Editing a nanobody against Mytilus D-dopachrome decarboxylase

The target, D-dopachrome decarboxylase from Mytilus: MPIVQVTTSLNKGLIPTDFAKKFSAFLAETLDKPIEKITLVITCDALVCNAGDESPFMLISIISIARFNEKDNPGYTDKITTFVKEETKLPGNKVQIVYTDLQPHMAGKGK

The starting binder, a 121-residue nanobody: QVQLQESGGGVVGPGGSLRLACAFSGRISIVLHLAWFRQTPGEERDFVAAIGRFRDRTSYGDFVEGRFTITRDNAKNTVNLQMNFLKPEDTADYYCAASTGVGLREDYDYWGQGTQVTVSS

The site is mostly helical. Target Phe26 and Phe83 offer hydrophobic surface among acidic Asp18, Glu29, Asp32, Glu86 and Glu87 and basic Lys22 and Lys79. The binder meets it with its three variable loops, CDR1, CDR2 and CDR3. Numbering is sequential along each chain and follows no antibody scheme.

All structures and effects on binding here are a model's estimates, not measurements. Each trial edits the best binder so far, called the template, and is compared with it.

Trial 1 changes Ser29 to Asp and Ile30 to Leu in CDR1, and Arg55 to Tyr in CDR2. Ser29 hydrogen-bonds to target Glu86 and Glu87, Ile30 rests against target Lys22, and Arg55 forms salt bridges with target Glu29 and Asp32. The edits are predicted to weaken binding greatly, and the model cannot place the variant reliably. Adding an acid and removing a base probably both suit this acidic surface poorly.

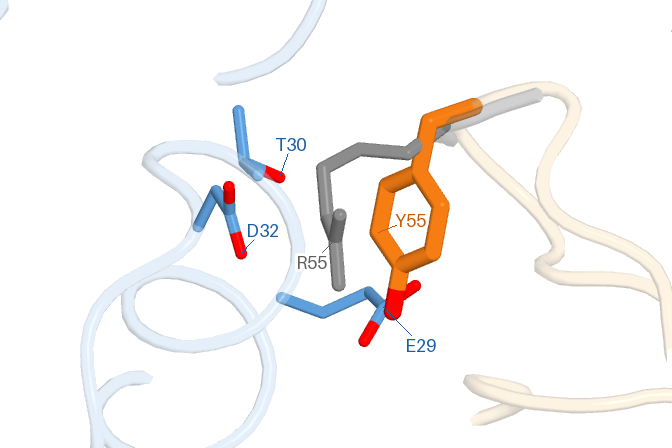
Arg55 to Tyr, overlaid on the template's pose near target Glu29, Thr30 and Asp32, with the old side chain gray, the new one orange and target residues blue. The close-ups each come from a single predicted structure, whose polar contacts are dashed; some don't hold up in repeat predictions, and the text doesn't count them.

Trial 2 changes Arg27 to Gln, Ser29 to Gly and Gly52 to Pro. Arg27 pairs with target Asp18 and Glu87, Ser29 lies against target Phe83, Glu86 and Glu87, and Gly52 only grazes target Glu29. The variant is predicted to fall far short of the template, and its position is uncertain. Lost charge, a lost hydroxyl or a constrained CDR2 backbone could each contribute.

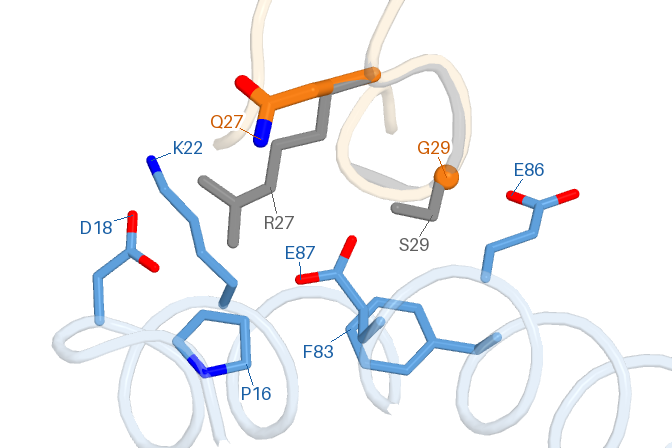
Ser29 to Gly and Arg27 to Gln, overlaid on the template's pose near target Asp18, Phe83, Glu86 and Glu87.

Trial 3 changes Ser29 to Arg, Arg55 to Ser and Arg57 to Asp. The serine sits by target Glu86 and Glu87, and both arginines pair with target Glu29. The model suggests that these edits severely hinder recognition, and it finds no dependable arrangement. CDR2 trades its attraction to the acids for possible repulsion, while the new arginine may crowd CDR1.

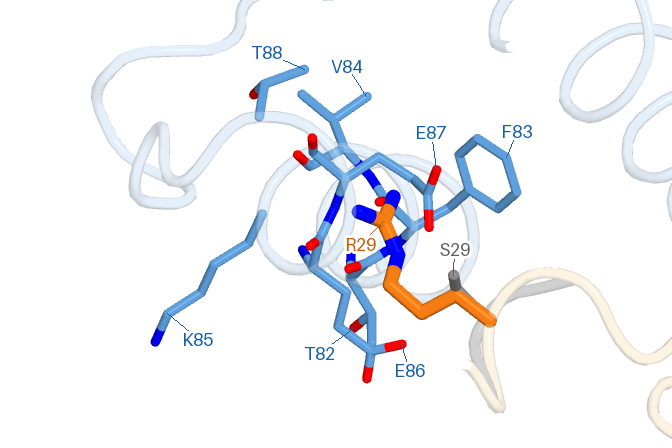
Ser29 to Arg, overlaid on the template's pose near target Phe83, Glu86 and Glu87.

Trial 4 changes Phe54 to Val in CDR2. The ring lies against target Phe26 and Lys79, and the residue makes a backbone hydrogen bond to that lysine. Here predicted binding improves. Valine keeps the bond and the Phe26 contact, and leans on target Glu29 instead of Lys79. Some packing by binder His33, Arg55 and Val102 is lost, yet a compact hydrophobic group seems to fit better. Val54 enters the template.

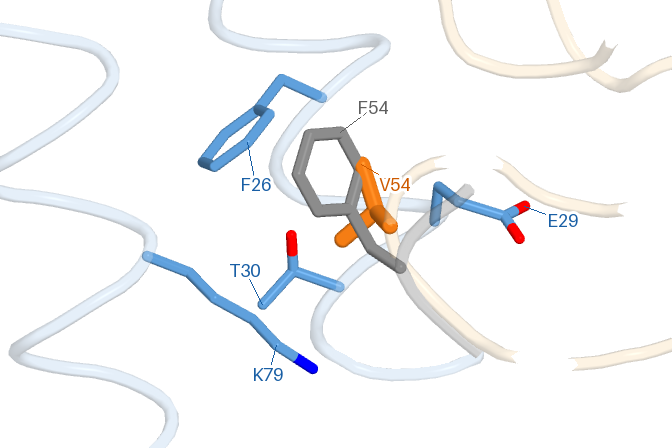
Phe54 to Val, with target Phe26, Glu29, Thr30 and Lys79.

Trial 5 changes Asp107 to Pro, at a CDR3 position with no lasting target contact. Predicted affinity rises relative to the template. Proline also stays clear of the target, but binder Arg55 regains its packing against target Glu29, and binder Val102 against target Ala25. The effect is presumably indirect, perhaps through a stiffer loop or less negative charge. Pro107 is carried forward.

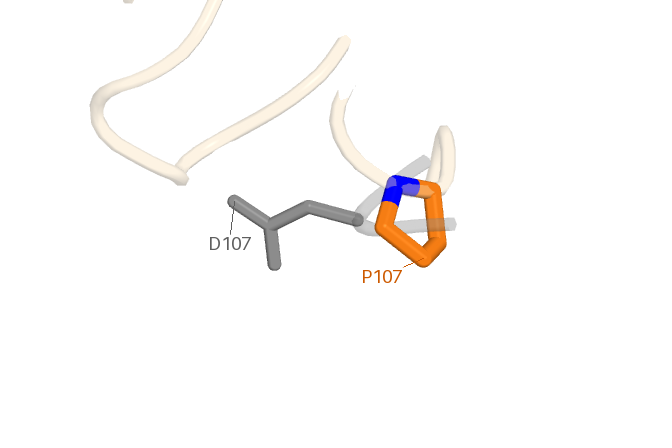
Asp107 to Pro, with no target residue near enough to draw.

Trial 6 changes Gly101 to Glu, also in CDR3 and without a stable target contact. Modelled binding is badly impaired. The glutamate finds no partner on the target, the binder shifts, and its Val102 leaves target Ile35. In this sequence the new side chain may disturb the loop, although the contacts do not show how. The template keeps Gly101.

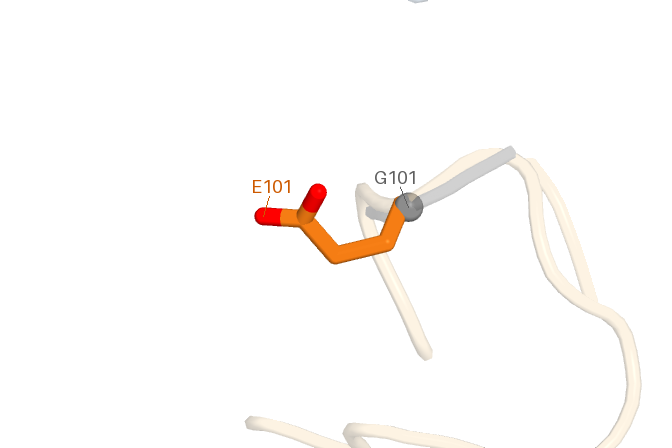
Gly101 to Glu, with no target residue within drawing range.

Trial 7 changes Arg27 to Lys, Ser29 to His and Val54 to Ile. The old residues contact, respectively, target Asp18 and Glu87; Phe83, Glu86 and Glu87; and Phe26, Glu29 and Lys79. Together the edits are expected to weaken binding sharply. Lys27 loses the salt bridges and lies near the like charge of target Lys22. His29 and Ile54 still pack, but their backbone hydrogen bonds are gone, as is the bond from binder Thr100 to target Lys22. Similar chemistry apparently need not preserve geometry, though no one edit can be blamed.

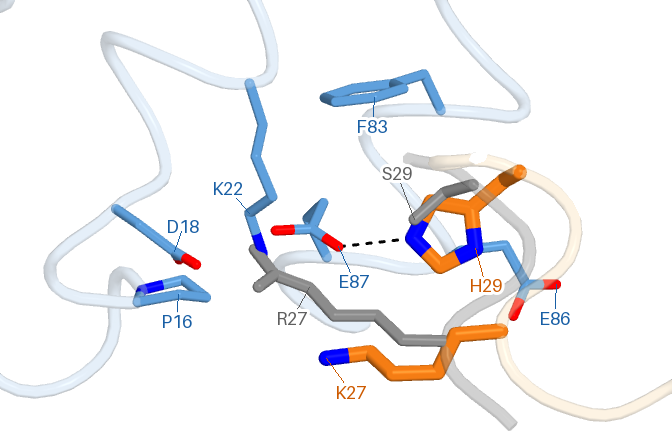
Ser29 to His and Arg27 to Lys, with target Asp18, Lys22, Phe83, Glu86 and Glu87.

Trial 8 changes Arg55 to Leu. Besides pairing with target Glu29 and Asp32, the arginine touches target Thr30 and hydrogen-bonds to the Glu29 backbone. In the model, the variant performs far below the template. Leucine merely touches Asp32, and binder Val54 gains packing but loses its bond to target Lys79. Binder Arg57 now pairs with Asp32, which evidently cannot make up for a nonpolar group beside these acids.

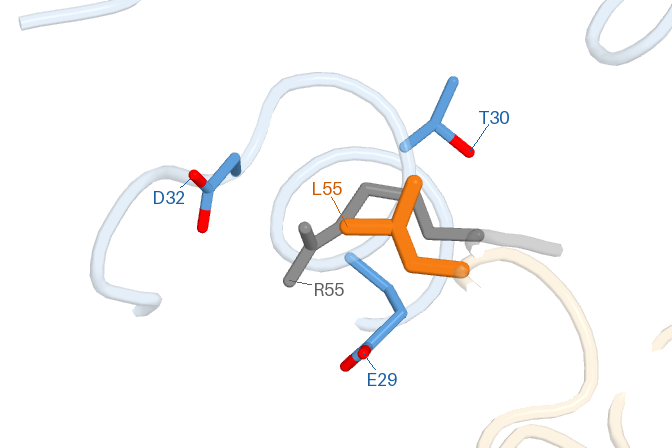
Arg55 to Leu, with target Glu29, Thr30 and Asp32.

Trial 9 changes Ile28 to Phe, Leu32 to Tyr and Val102 to Tyr. Ile28 brushes target Glu86, Leu32 nestles against target Ala25, Phe26 and Glu29, and Val102 meets target Ala25 and Ile35. The model suggests that recognition suffers greatly, and it settles on no trustworthy complex. One or more of the rings may be too bulky.

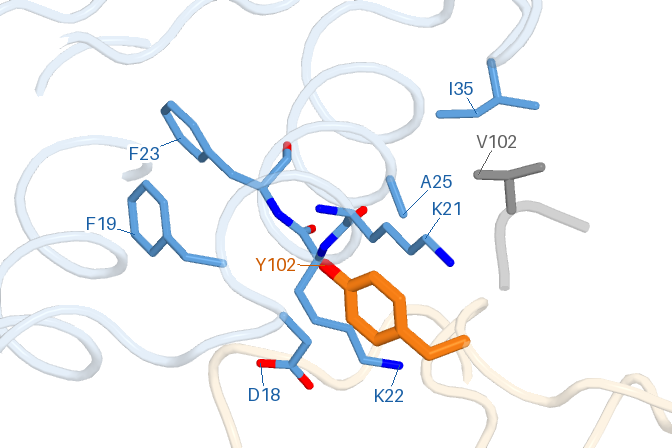
Val102 to Tyr, overlaid on the template's pose near target Lys22, Ala25 and Ile35.

Trial 10 changes Arg55 to His, at the residue that spans target Glu29, Thr30 and Asp32. This time predicted binding worsens, though less than with leucine. Histidine touches and hydrogen-bonds to Glu29, while binder Arg57 takes up Asp32. Shorter and mostly uncharged, histidine probably supplies only part of what arginine does, and the template keeps Arg55.

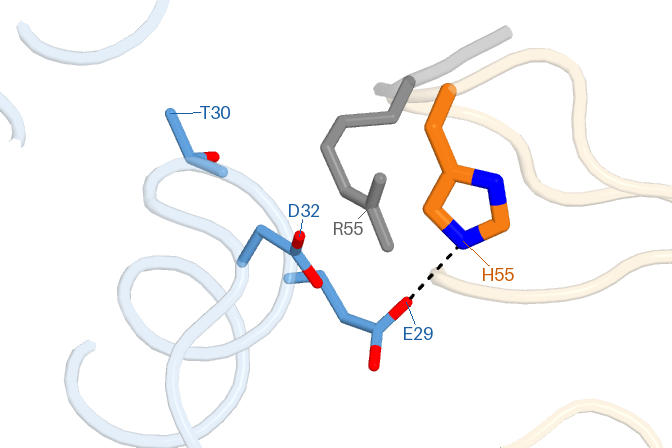
Arg55 to His, with target Glu29, Thr30 and Asp32.

Trial 11 changes Ser29 to Pro, Arg55 to Asn and Arg57 to Ile. Ser29 makes a backbone hydrogen bond to target Glu86, and the arginines engage target Glu29, with Arg55 also reaching Asp32. Computed affinity drops far below the template's, and the binding geometry is unresolved. Proline has no backbone NH to donate, and neither CDR2 replacement can form a salt bridge, so both loops may suffer.

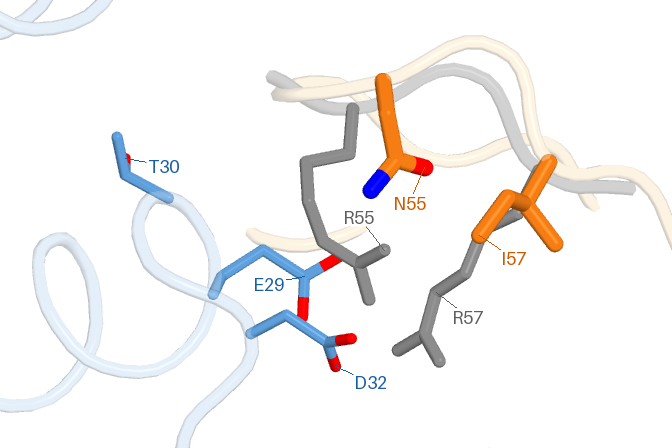
Arg55 to Asn and Arg57 to Ile, overlaid on the template's pose near target Glu29, Thr30 and Asp32.

Trial 12 changes Gly52 to Ser, Gly101 to Glu and Glu106 to Gly. None of the old residues is in sustained contact with the target. Binding is predicted to improve. Ser52 hydrogen-bonds to target Glu29, while the two new CDR3 residues stay off the interface. Binder Arg57 loses its salt bridge to Glu29, and binder Val102 its contact with target Ala25.

Glu101, unfavorable alone, is thus tolerated in this company. The new hydrogen bond may outweigh its cost, or removing Glu106 may offset its charge. The credit cannot be divided, and all three edits join the template.

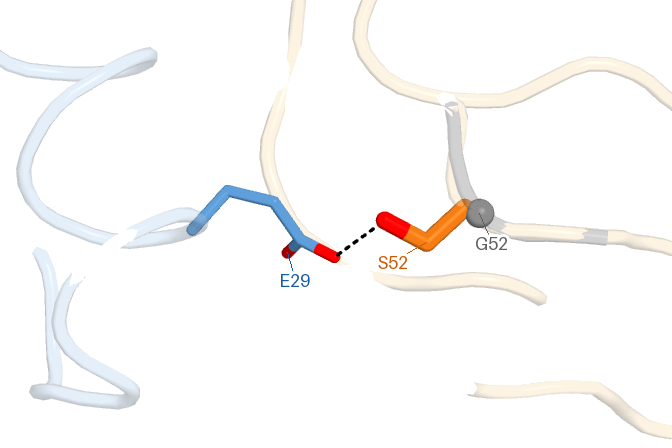
Gly52 to Ser, with target Glu29.

Trial 13 changes Ile30 to Leu, where the isoleucine rests on target Lys22. The edit is predicted to weaken binding and is not kept. Leucine touches the same lysine, so the contacts leave the decline unexplained. Isoleucine's branch near the backbone may suit the shape of CDR1 better.

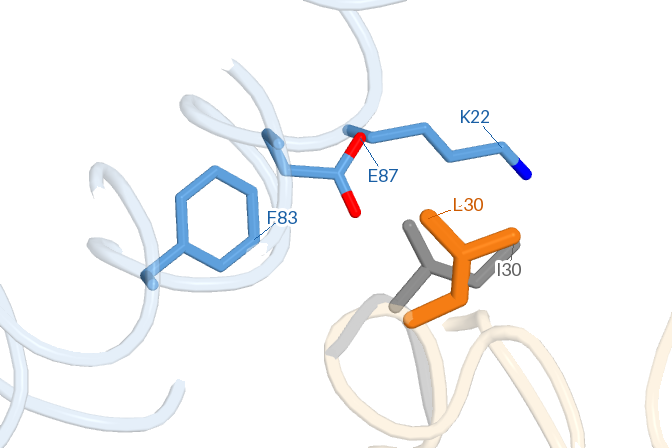
Ile30 to Leu, with target Lys22, Phe83 and Glu87.

Trial 14 changes Arg55 to Tyr alone, at the salt bridges to target Glu29 and Asp32. The variant is expected to do much worse than the template and cannot be positioned with confidence. A rigid, neutral ring presumably cannot serve both acids as the flexible, charged arginine does.

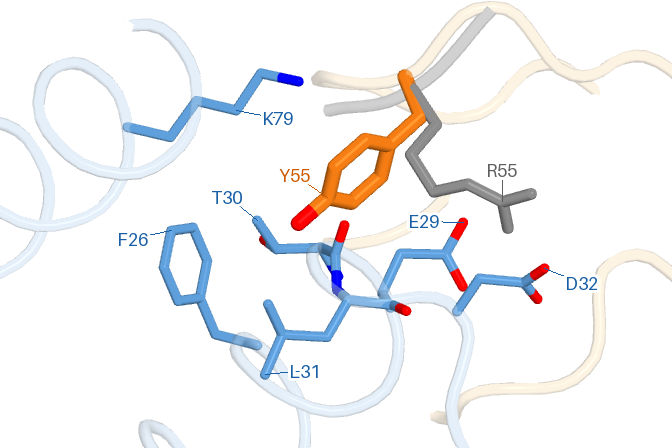
Arg55 to Tyr, overlaid on the template's pose near target Glu29, Thr30 and Asp32.

Trial 15 changes Leu32 to Phe, His33 to Arg and Ser52 to Arg. All three old residues meet target Glu29, Leu32 by packing and the others through hydrogen bonds. The model suggests that recognition is strongly hindered. Arg52 forms a salt bridge with Glu29, but Arg33 loses its hold on the target, and Phe32 touches only target Ala25 and Phe26. Binder Ser29 also loses its backbone bond to target Glu86. The larger side chains may crowd the site at a cost that the new contacts cannot repay.

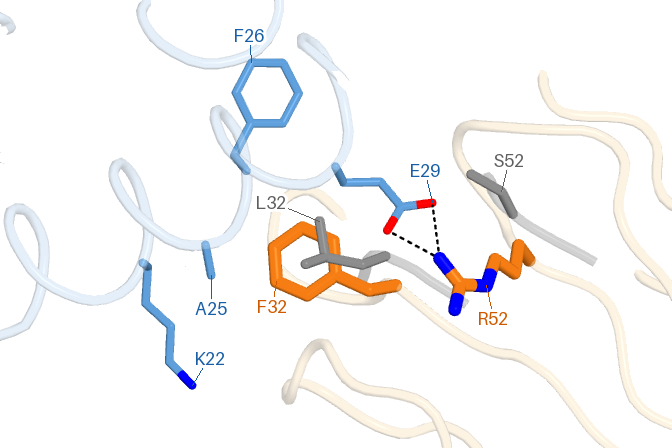
Leu32 to Phe and Ser52 to Arg, with target Lys22, Ala25, Phe26 and Glu29.

Trial 16 changes Leu32 to Tyr alone, where leucine fits against target Ala25, Phe26 and Glu29. Here predicted binding worsens greatly, and no convincing complex emerges. The space against this helix is probably too tight for the ring, which could also explain trial 9.

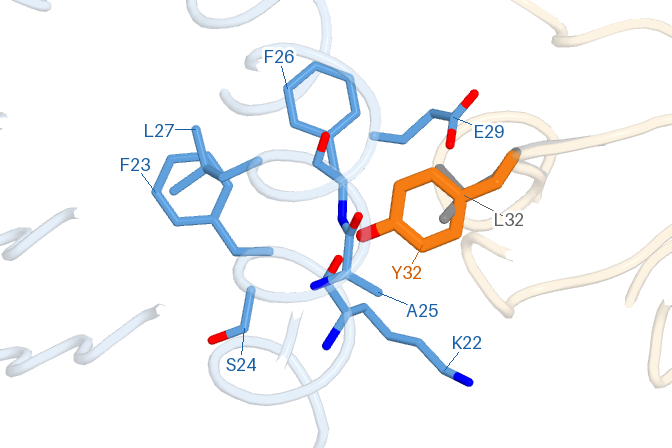
Leu32 to Tyr, overlaid on the template's pose near target Ala25, Phe26 and Glu29.

Trial 17 changes Arg27 to Thr, at the residue bridging target Asp18 and Glu87. Modelled affinity falls steeply. Threonine keeps no hold on the target, and other contacts vanish too: binder Ser29 with target Phe83, binder Leu32 with target Glu29, and binder Thr100 with target Lys22. The arginine's reach and charge appear to help seat the surrounding interface.

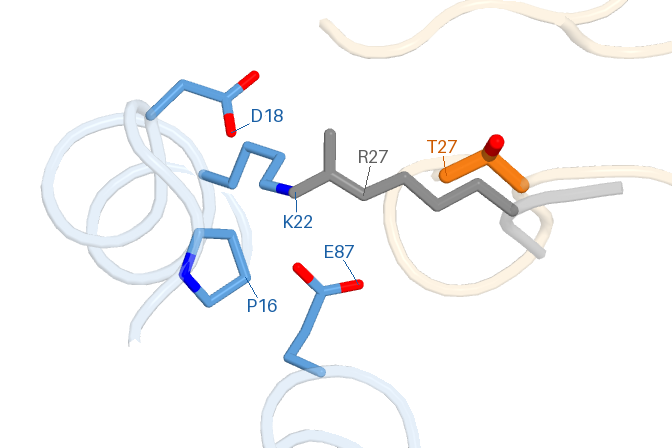
Arg27 to Thr, with target Pro16, Asp18, Lys22 and Glu87.

Trial 18 changes Arg27 to Asn, Ser29 to Lys and Ser52 to Asn. Arg27 pairs with target Asp18 and Glu87, while Ser29 bonds to target Glu86 and Glu87, and Ser52 to target Glu29. Predicted binding is severely impaired, and the binder's placement is doubtful. Losing Arg27 may be enough, so little can be concluded about either serine.

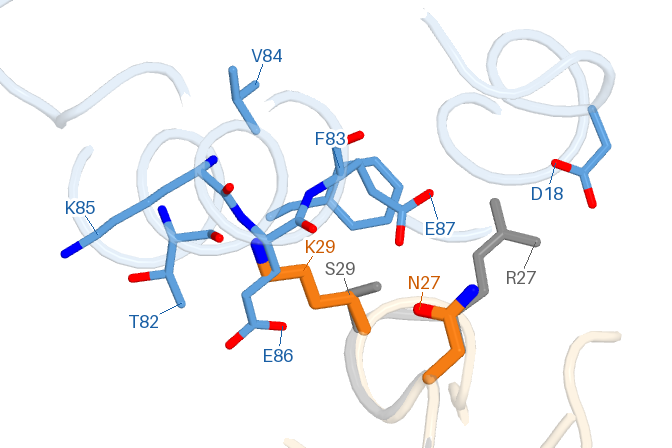
Ser29 to Lys and Arg27 to Asn, overlaid on the template's pose near target Asp18, Phe83, Glu86 and Glu87.

The best design overall comes from trial 12 and carries Gly52 to Ser, Phe54 to Val, Gly101 to Glu, Glu106 to Gly and Asp107 to Pro. It is predicted to bind far better than the starting nanobody, with a confidently modelled interface.

Its sequence: QVQLQESGGGVVGPGGSLRLACAFSGRISIVLHLAWFRQTPGEERDFVAAISRVRDRTSYGDFVEGRFTITRDNAKNTVNLQMNFLKPEDTADYYCAASTEVGLRGPYDYWGQGTQVTVSS

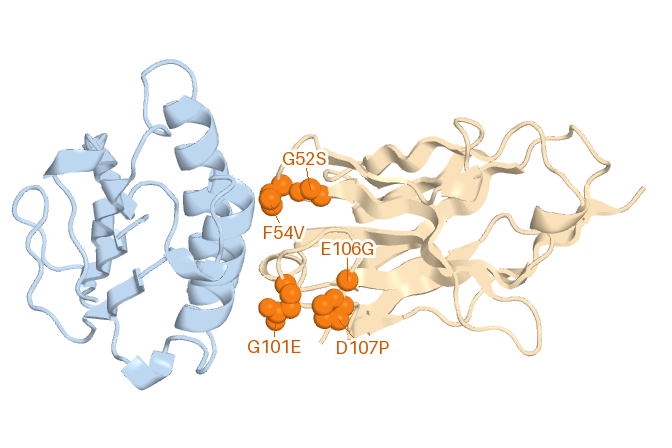
The whole final complex, with the target pale blue, the binder pale orange and the side chains that differ from the start as orange spheres.

For this target, the predictions favor a binder with arginine at each of two acidic patches: Arg27 for target Asp18 and Glu87, and Arg55 for target Glu29 and Asp32. Between them they favor modest aliphatic groups: Leu32 and Val54 against target Phe26, and Ile30 against target Lys22. Binder Val102 adds packing against target Ile35.

Polar residues complete the modelled interface, with binder Ser29 bonding to target Glu86 and Glu87, binder His33 and Ser52 to target Glu29, and binder Thr100 to target Lys22. None is edited alone, so their individual worth is less certain. Away from the interface, the predictions favor Pro107 in CDR3 and accept Glu101 alongside Ser52 and Gly106. They argue against neutral replacements for Arg27 or Arg55, aromatic bulk at binder positions 32 and 54, and the assumption that a swap as mild as isoleucine to leucine is harmless.